The starting design is an antibody Fv modelled against region 4 of sigma-70 from Ruminococcus. The structures and binding outcomes described here all come from prediction, not experiment.

Target sequence: MDTGIPDTSRSASCDDKIISALINEFLDTLTQNKCDMFVKRYWYGESIEQIAKEMGFTNSKVKTTLHRTREGLRKFLEKKGVSP

Starting design: VH: QVQLQQSGDDLVKPGASVKLSCKASGYDFTDDFMDWIKQRPGQGLEWIGRIEPNTGNTYYNEIFKGKATLTVDISSSTAYIQLSSLSSEDSAVYFCARDDDGEPGFAYWGQGTSVTVSS VL: DIQMTQSPASLSASVGETVTITCRTSGDISYFLAWYQQKQGKSPQLLVYNADDLADGVPSRFSGSGSVTQYTLKISSLQPEDFGNYYCQHSKSRLVTFGGGTKVEIK

The predicted pose of the binder on its target:
């Protein structure tokens, strides 16, 4: 199954690779929809409206889902010793 | 309020198949996995598998591959499990369960369906 | 595959006592662990998720802790309604496993 995080540029630092691995571990707990939505937003830079149109959701649904996913990720990273 | 309403109990013969249903209400059916769990009398919980309703993607406990088939009908917000080639070891209560939105873990469970396989 | 061992299989305790239940895993499950209570003839009820987050409506005498391969459910000041069966559950790569269960009985 796809990890959900696309290969970044060769300029990615060691810290970026470690953080990306943790994010992938978290995203692996999610439905494919939530994982895809998160990657579209934060790796591909798509707007809420664009994501909603492409995936067949309302803008409100996309906003709420991304918010909850960010909060889950934040809690996970804190438990792994990565502070905001 | 989220509700998972499961189909009625079944008495079936060895070698037959049965299809159990779990109708969801009170949330967007496509938001989260729907999981199925087996519990034989006096025994613990055994995870069968899960399905993502929007994509049809399924994930199975290896020991249930070939035994269980998970499907959904999005238009009726209903998940199904089909159990094939039934034997006495399949006699159990079968639960459906769903994660809370944004908080992983099975916060919502159906009431369970008892399947009894008898000769 | 990640194996999960829940202990003890059963315990007896009096009302007002504090008990602990442990779930050990063969590999790191990164806090993706939940605890459930099940009364006889009923569906399980979620108590704790993400190892230490208390589910809505669950009394504060329940608490979860642990990391990596060892996780614990603590029930402080047992009440009559706390007797029953308890299960841990982990998930990884979208797959789920339950622990073997712990029966908590009144002494």
């Amino acid at each position: 199954m796809d990890t959900g995080i696309p290969d970044t540029s060769r300029s990615a630092s060691c810290d970026d690779k470690i953080i990306s691995a943790l994010i992938n571990e978290f995203l692996d707990t999610l439905t494919q929809n939530k994982c895809d939505m998160f990657v579209k937003r934060y790796w591909y830079g798509e707007s809420i409206e664009q994501i909603a149109k492409e995936m067949g959701f309302t803008n409100s649904k996309v906003k709420t889902t991304l918010h909850r996913t960010r909060e889950g990720l934040r809690k996970f990273l804190e438990k792994k010793g990565v502070s905001p | 309020q989220v509700q998972l309403q499961q189909s009625g109990d079944d008495l079936v013969k060895p070698g037959a198949s049965v299809k159990l249903s779990c109708k969801a209400s009170g949330y967007d059916f496509t938001d989260d996995f729907m999981d199925w769990i087996k519990q034989r009398p006096g025994q613990g919980l055994e995870w069968i598998g899960r399905i993502e309703p929007n994509t049809g993607n399924t994930y199975y406990n290896e020991i249930f591959k070939g035994k269980a088939t998970l499907t959904v009908d999005i238009s009726s917000s209903t998940a199904y499990i089909q159990l094939s080639s039934l034997s006495s070891e399949d006699s159990a209560v079968y639960f459906c369960a769903r994660d809370d939105d944004g908080e992983p873990g099975f916060a919502y469970w159906g009431q369970g369906t008892s399947v009894t396989v008898s000769s | 595959d990640i194996q999960m061992t829940q202990s003890p299989a059963s315990l007896s305790a009096s009302v007002g006592e504090t008990v602990t239940i442990t779930c050990r895993t063969s590999g790191d499950i990164s806090y993706f662990l939940a605890w459930y209570q099940q009364k006889q003839g009923k569906s399980p009820q979620l108590l704790v998720y993400n190892a230490d987050d208390l589910a809505d409506g669950v009394p504060s005498r329940f608490s979860g802790s642990g990391s990596v391969t060892q996780y614990t459910l603590k029930i402080s000041s047992l009440q009559p309604e706390d007797f029953g069966n308890y299960y841990c559950q982990h998930s990884k790569s979208r797959l789920v496993t339950f622990g073997g269960g712990t029966k908590v009985e009144i002494k």

Residues are numbered sequentially along each chain, not by an antibody convention. The heavy chain sits over the target's Leu30–Thr31 loop and the helix that follows, with acidic side chains reaching target Lys34, Lys61 and Arg68. The light chain lies across two target helices, one bearing Glu25, Asp28 and Thr29, the other Phe76, Lys79 and Lys80. Each trial modifies the best design so far, called the reference, and is compared with it.

The first trial is light Tyr49Asp + light Arg94Tyr. Framework residue Tyr49 grazes target Lys75, while Arg94, in CDR-L3, forms a salt bridge with target Asp28 and a hydrogen bond to the target's Leu30 backbone. The resulting complex is predicted to be looser than the reference's. Asp49 finds no steady partner, and Tyr94 only brushes target Thr31 to Asn33. The pose shifts, gaining contacts with target Thr58 but losing heavy-chain salt bridges to target Lys34 and Lys61. Removing the charge opposite target Asp28 may contribute, though the two replacements cannot be separated.

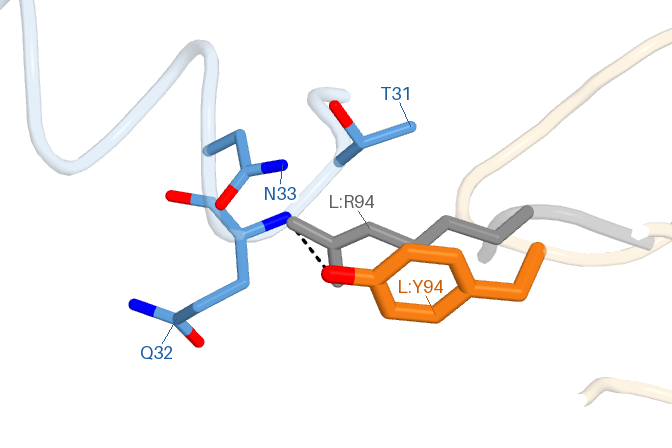
Light Arg94Tyr near target Thr31, Gln32 and Asn33, with the old binder overlaid on the new pose and the old side chain gray, the new orange and the target blue. Each close-up shows one of several predicted models, with close polar atoms joined by dashes; the text goes by what most predictions agree on, which may be fewer bonds.

Heavy Glu52Thr alters a CDR-H2 residue that rests against target Thr31 and Gln32 and hydrogen-bonds to the backbone of target Gln32 and Asn33. This binder is predicted to stick far worse than the reference. No reliable pose emerges. A carboxylate is a good acceptor for backbone NH groups at the start of a helix, and short, neutral threonine is probably a poor substitute.

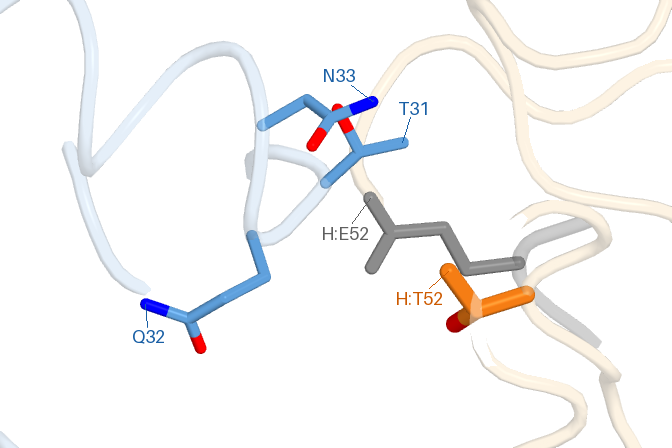
Heavy Glu52Thr, overlaid on the earlier pose, with target Thr31, Gln32 and Asn33.

Heavy Asp31Pro replaces a CDR-H1 residue that pairs with target Lys61. If it is applied, computed binding stays about flat. Pro31 gives up the salt bridge but hydrogen-bonds through its backbone to target Thr31. Either the new bond compensates or the ion pair contributes little.

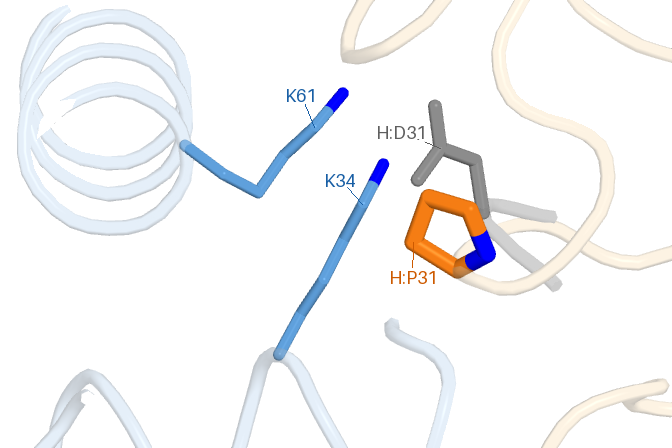
Heavy Asp31Pro with target Lys34 and Lys61.

Light Asp53Phe changes one of two CDR-L2 aspartates paired with target Lys79. By the prediction, it is a loss for binding. The ring lies against that lysine, but nonpolar contact apparently does not repay the lost charge attraction.

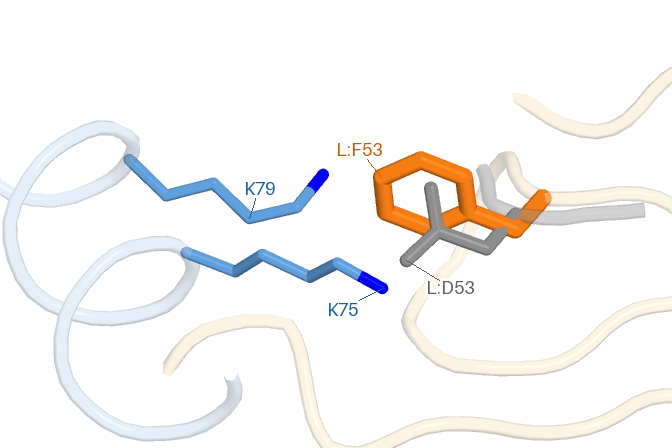
Light Asp53Phe with target Lys75 and Lys79.

Light Asp52Tyr changes the other aspartate paired with target Lys79. If it is made, the binder is expected to bind worse. Tyr52 scarcely reaches the lysine, and light Tyr31 loses its packing there too. Both aspartates seem to help hold this flexible side chain in place.

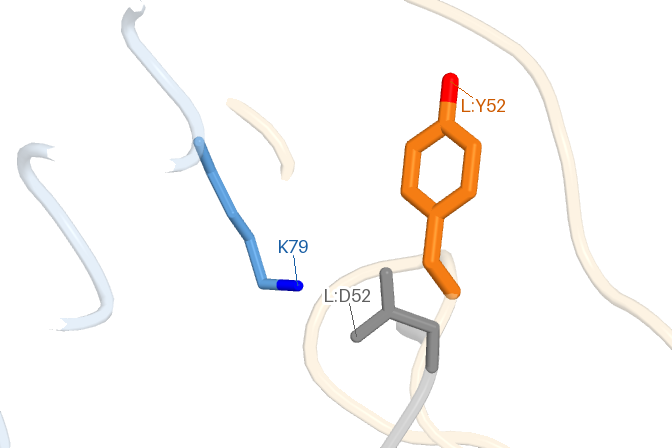
Light Asp52Tyr with target Lys79.

Next comes light Tyr31Lys + light Arg94Asn. Tyr31, in CDR-L1, lies against target Lys79 and Lys80, and Arg94 engages target Asp28 and Leu30. With both replacements in place, the modelled binder falls far short of the reference. Its placement is uncertain. A lysine among lysines and a missing salt bridge are both plausible causes.

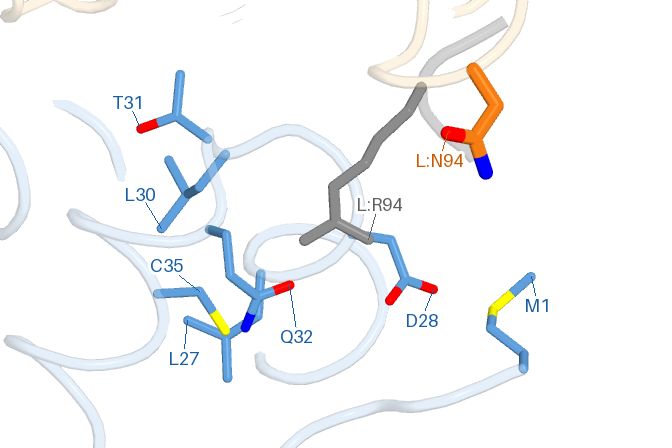
Light Arg94Asn with target Asp28, Leu30 and their neighbours.

Light Ser93Gly removes a CDR-L3 side chain that just grazes target Asp28. The complex is predicted to be tighter than with the reference. Gly93 only skims target Asp28 and Thr29, but neighbouring light Lys92 now packs against target Glu25 and forms a salt bridge with it. Glycine's backbone freedom probably lets the loop bring that lysine into position. This design becomes the reference.

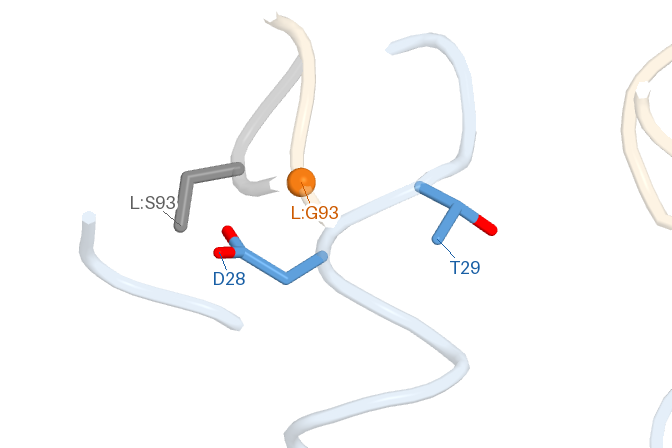
Light Ser93Gly with target Asp28 and Thr29.

Light Ser30Glu concerns a CDR-L1 serine that hydrogen-bonds to target Glu25 and Lys80 and rests on target Phe76. This binder is expected to stick far worse than the reference. It cannot be placed with confidence. A small hydroxyl can serve both an acid and a base, whereas glutamate likely crowds the site and repels target Glu25.

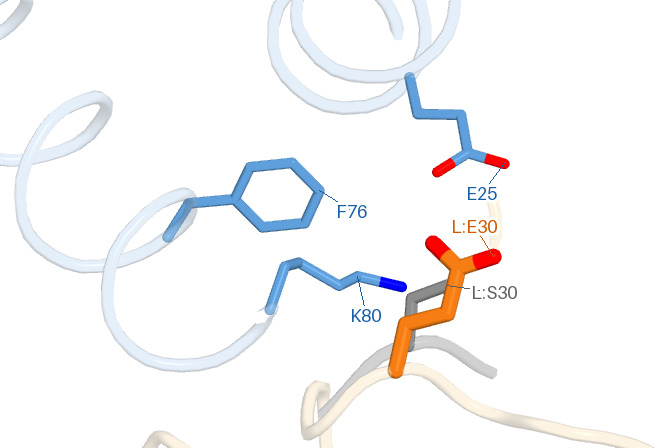
Light Ser30Glu with target Glu25, Phe76 and Lys80.

In heavy Tyr59Asp + light Phe32Ser, the CDR-H2 tyrosine has no steady target contact, while the CDR-L1 phenylalanine packs against target Thr29 and Phe76. If both are applied, predicted binding drops sharply. The binder adopts a different pose, with neither new residue engaged. Loss of the ring's packing is the likelier explanation, though it is not tested alone.

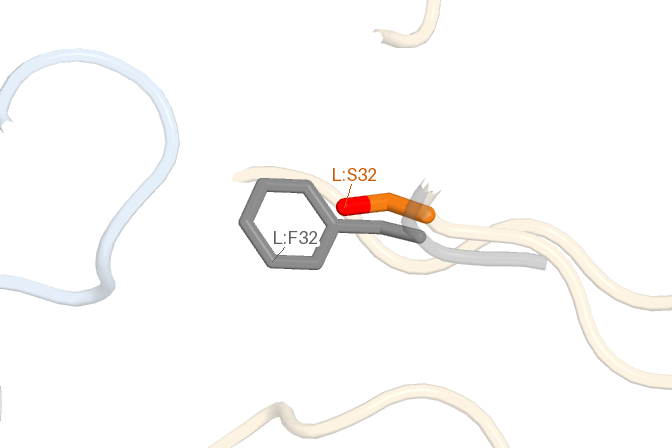
Light Phe32Ser, with the old binder overlaid on the new pose and no target residue close enough to draw.

Heavy Glu52Arg + heavy Asp101Glu alters the acceptor for the target's Gln32 and Asn33 backbone, along with a CDR-H3 aspartate that only brushes target Lys34 in the current reference. The pair is computed to be a large loss for binding. No dependable pose results. Arginine cannot accept those hydrogen bonds, which fits the threonine result, but the longer acid at heavy 101 may also matter.

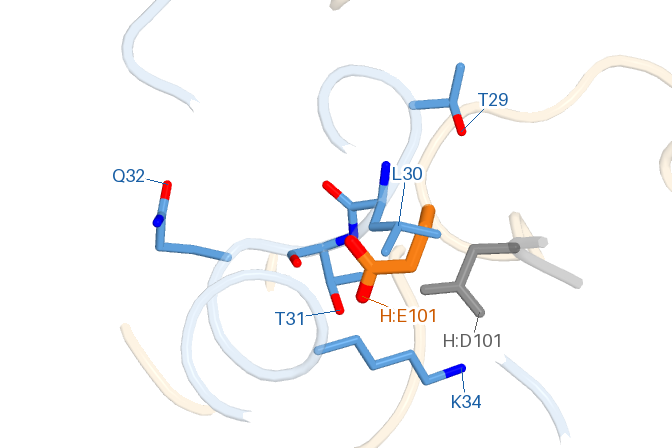
Heavy Asp101Glu, overlaid on the earlier pose, with target Thr29 to Gln32 and Lys34.

Light Ser91Val changes a CDR-L3 residue in glancing contact with target Thr29. If it is made, the binder is predicted to bind about equally well, and the reference stands. Val91 has no steady contact, and light Lys92 loses its hold on target Glu25. The contacts do not explain why this costs so little, and they caution against crediting the earlier glycine gain wholly to that salt bridge.

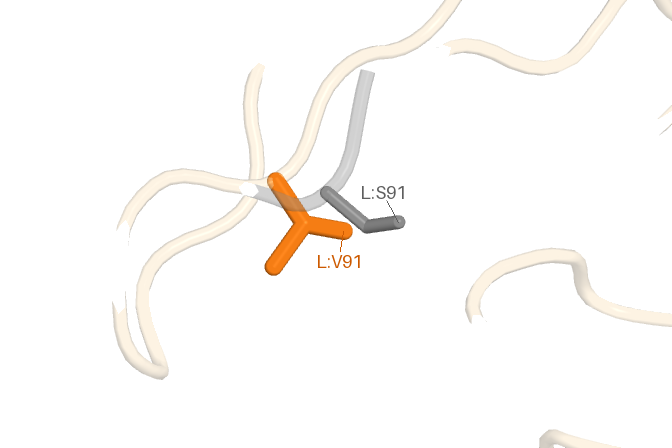
Light Ser91Val, with no target residue close enough to draw.

Heavy Glu52Asp + light Arg94Lys shortens two side chains while keeping their charges. Glu52 meets target Thr31 to Asn33, and Arg94 meets target Asp28 and the target's Leu30 backbone. With these in place, the modelled binder outbinds the reference. Asp52 keeps the packing on target Thr31 and the bond to the target's Gln32 backbone. Lys94 pairs with target Asp28 and hydrogen-bonds to its backbone, and heavy Thr55 settles against target Gln32. Shorter groups may allow a snugger fit, although neither can be credited alone. Both are carried forward.

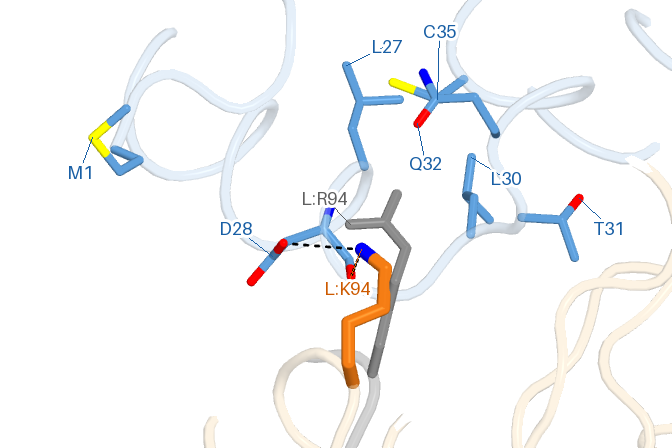
Light Arg94Lys with target Asp28, Leu30 and their neighbours.

In heavy Asp101Lys + light Phe32Asn, the aspartate being replaced now pairs with target Arg68, and the phenylalanine still rests on target Thr29 and Phe76. The complex is predicted to be far looser than with the reference. The model finds no trustworthy arrangement. Reversing a charge beside basic residues and exchanging a packed ring for a polar amide could each be responsible.

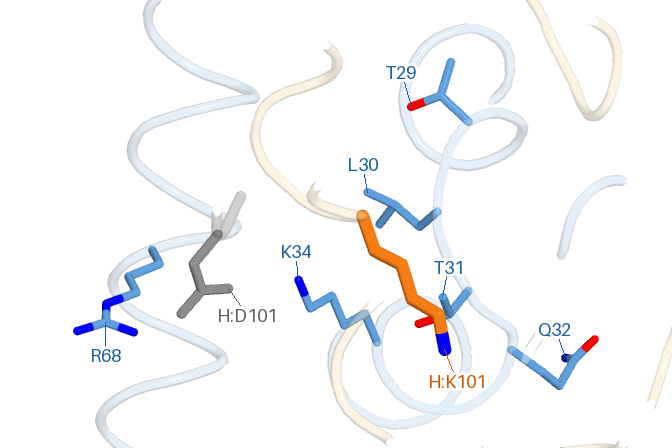
Heavy Asp101Lys, overlaid on the earlier pose, with target Lys34, Arg68 and Thr29 to Gln32.

Heavy Phe33Tyr + light Ser30Leu changes a CDR-H1 ring lying on target Leu30 and Thr31, and the serine linking target Glu25 and Lys80. This binder is expected to stick far worse than the reference. The pose shifts, and Tyr33 retains only target Thr31. Leu30 of the light chain packs against target Glu25, Thr29 and Phe76 but lacks the serine's hydrogen bonds. A salt bridge from heavy Glu103 to target Lys75 also goes. As with glutamate, bulk at light 30 seems unwelcome, though the tyrosine may share the blame.

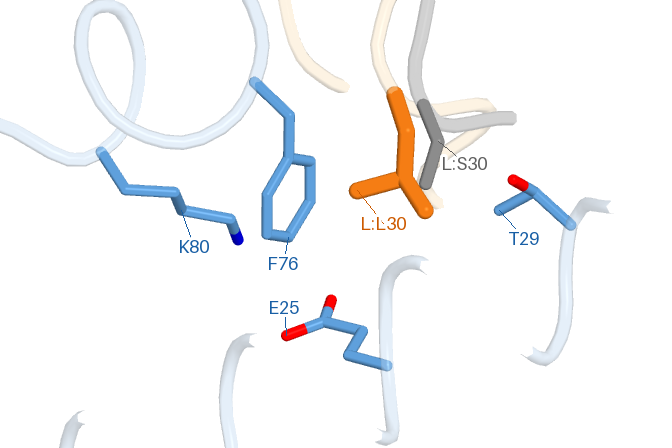
Light Ser30Leu with target Glu25, Thr29, Phe76 and Lys80, the old binder overlaid on the new pose.

Light Asp28Glu + light Gly93Asp alters a CDR-L1 partner of target Lys80 and the glycine skimming target Asp28 and Thr29. If both are applied, computed binding goes down. Glu28 preserves its salt bridge, but Asp93 puts negative charge beside target Asp28. Light Lys92 lets go of target Glu25, while heavy Pro104 gains contact with target Thr29. Repulsion and reduced loop flexibility at light 93 are the likely costs.

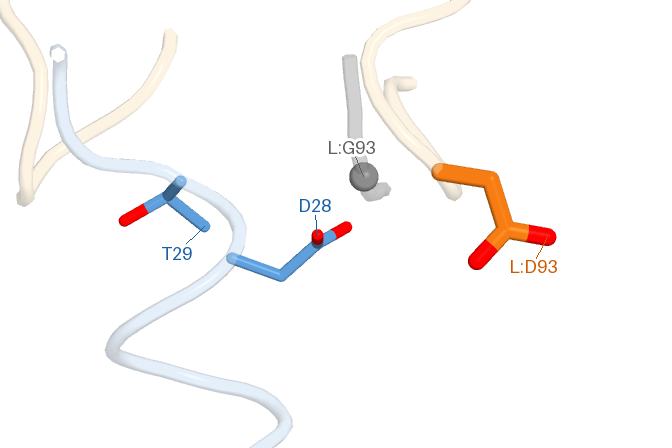
Light Gly93Asp with target Asp28 and Thr29.

Heavy Gly102Arg + light Tyr31Phe changes a CDR-H3 glycine that grazes target Lys34, and a tyrosine that lies against target Lys79 and Lys80 and hydrogen-bonds to the former's backbone. By the prediction, the pair is a gain for binding. Phe31 keeps only the packing on target Lys79. Arg102 packs against target Arg68 despite their like charges, and the salt bridges from heavy Asp101 to target Arg68 and heavy Glu103 to target Lys75 disappear. Arginines can stack their flat guanidinium groups, but the contacts do not clearly explain the result. Both replacements enter the reference.

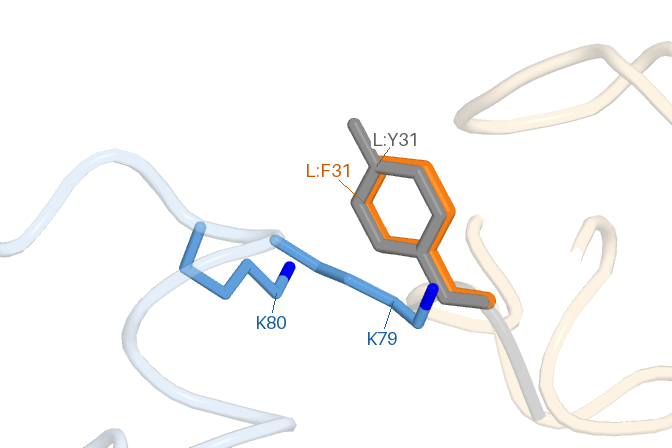
Light Tyr31Phe with target Lys79 and Lys80.

Heavy Phe106Leu replaces a CDR-H3 residue with no steady target contact. If it is made, the binder is expected to bind about equally well. Leucine also stays clear of the target and presumably fills a similar hydrophobic role within the antibody. The reference is unchanged.

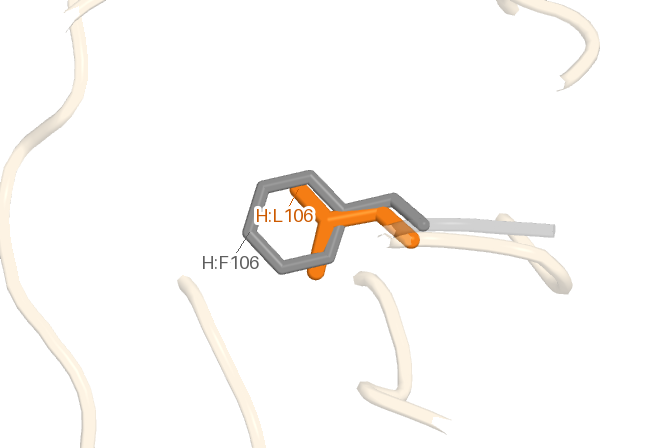
Heavy Phe106Leu, with no target residue close enough to draw.

The best design overall carries heavy Glu52Asp + heavy Gly102Arg + light Tyr31Phe + light Ser93Gly + light Arg94Lys. It is predicted to bind far better than the starting design, and its interface is modelled with confidence.

Final design: VH: QVQLQQSGDDLVKPGASVKLSCKASGYDFTDDFMDWIKQRPGQGLEWIGRIDPNTGNTYYNEIFKGKATLTVDISSSTAYIQLSSLSSEDSAVYFCARDDDREPGFAYWGQGTSVTVSS VL: DIQMTQSPASLSASVGETVTITCRTSGDISFFLAWYQQKQGKSPQLLVYNADDLADGVPSRFSGSGSVTQYTLKISSLQPEDFGNYYCQHSKGKLVTFGGGTKVEIK

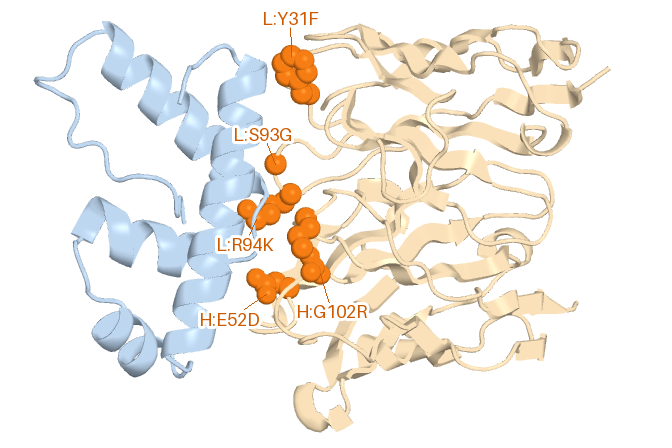
The final complex, with the target pale blue, the binder pale orange and side chains that differ from the start as orange spheres.

For this target, the predictions favor a carboxylate at heavy 52 facing the target's Gln32 backbone, a small hydroxyl at light 30 between target Glu25 and Lys80, and aspartates at both light 52 and light 53 for target Lys79. They also favor flexible glycine at light 93, flanked by lysines that meet target Glu25 and Asp28. With less certainty, because the evidence comes from paired replacements, they favor phenylalanine at heavy 33 on the target's Leu30–Thr31 loop, at light 31 on target Lys79 and at light 32 on target Thr29 and Phe76, along with heavy Asp101 near target Lys34 and heavy Arg102 against target Arg68.

The predictions disfavor enlarging light 30, removing the acid at heavy 52, trading the CDR-L2 aspartates for rings, and putting an acid beside target Asp28. Designs that lose the ring at light 32 or the positive charge at light 94 also fare poorly. Heavy 31, heavy 106 and light 91 each tolerate the one replacement tried.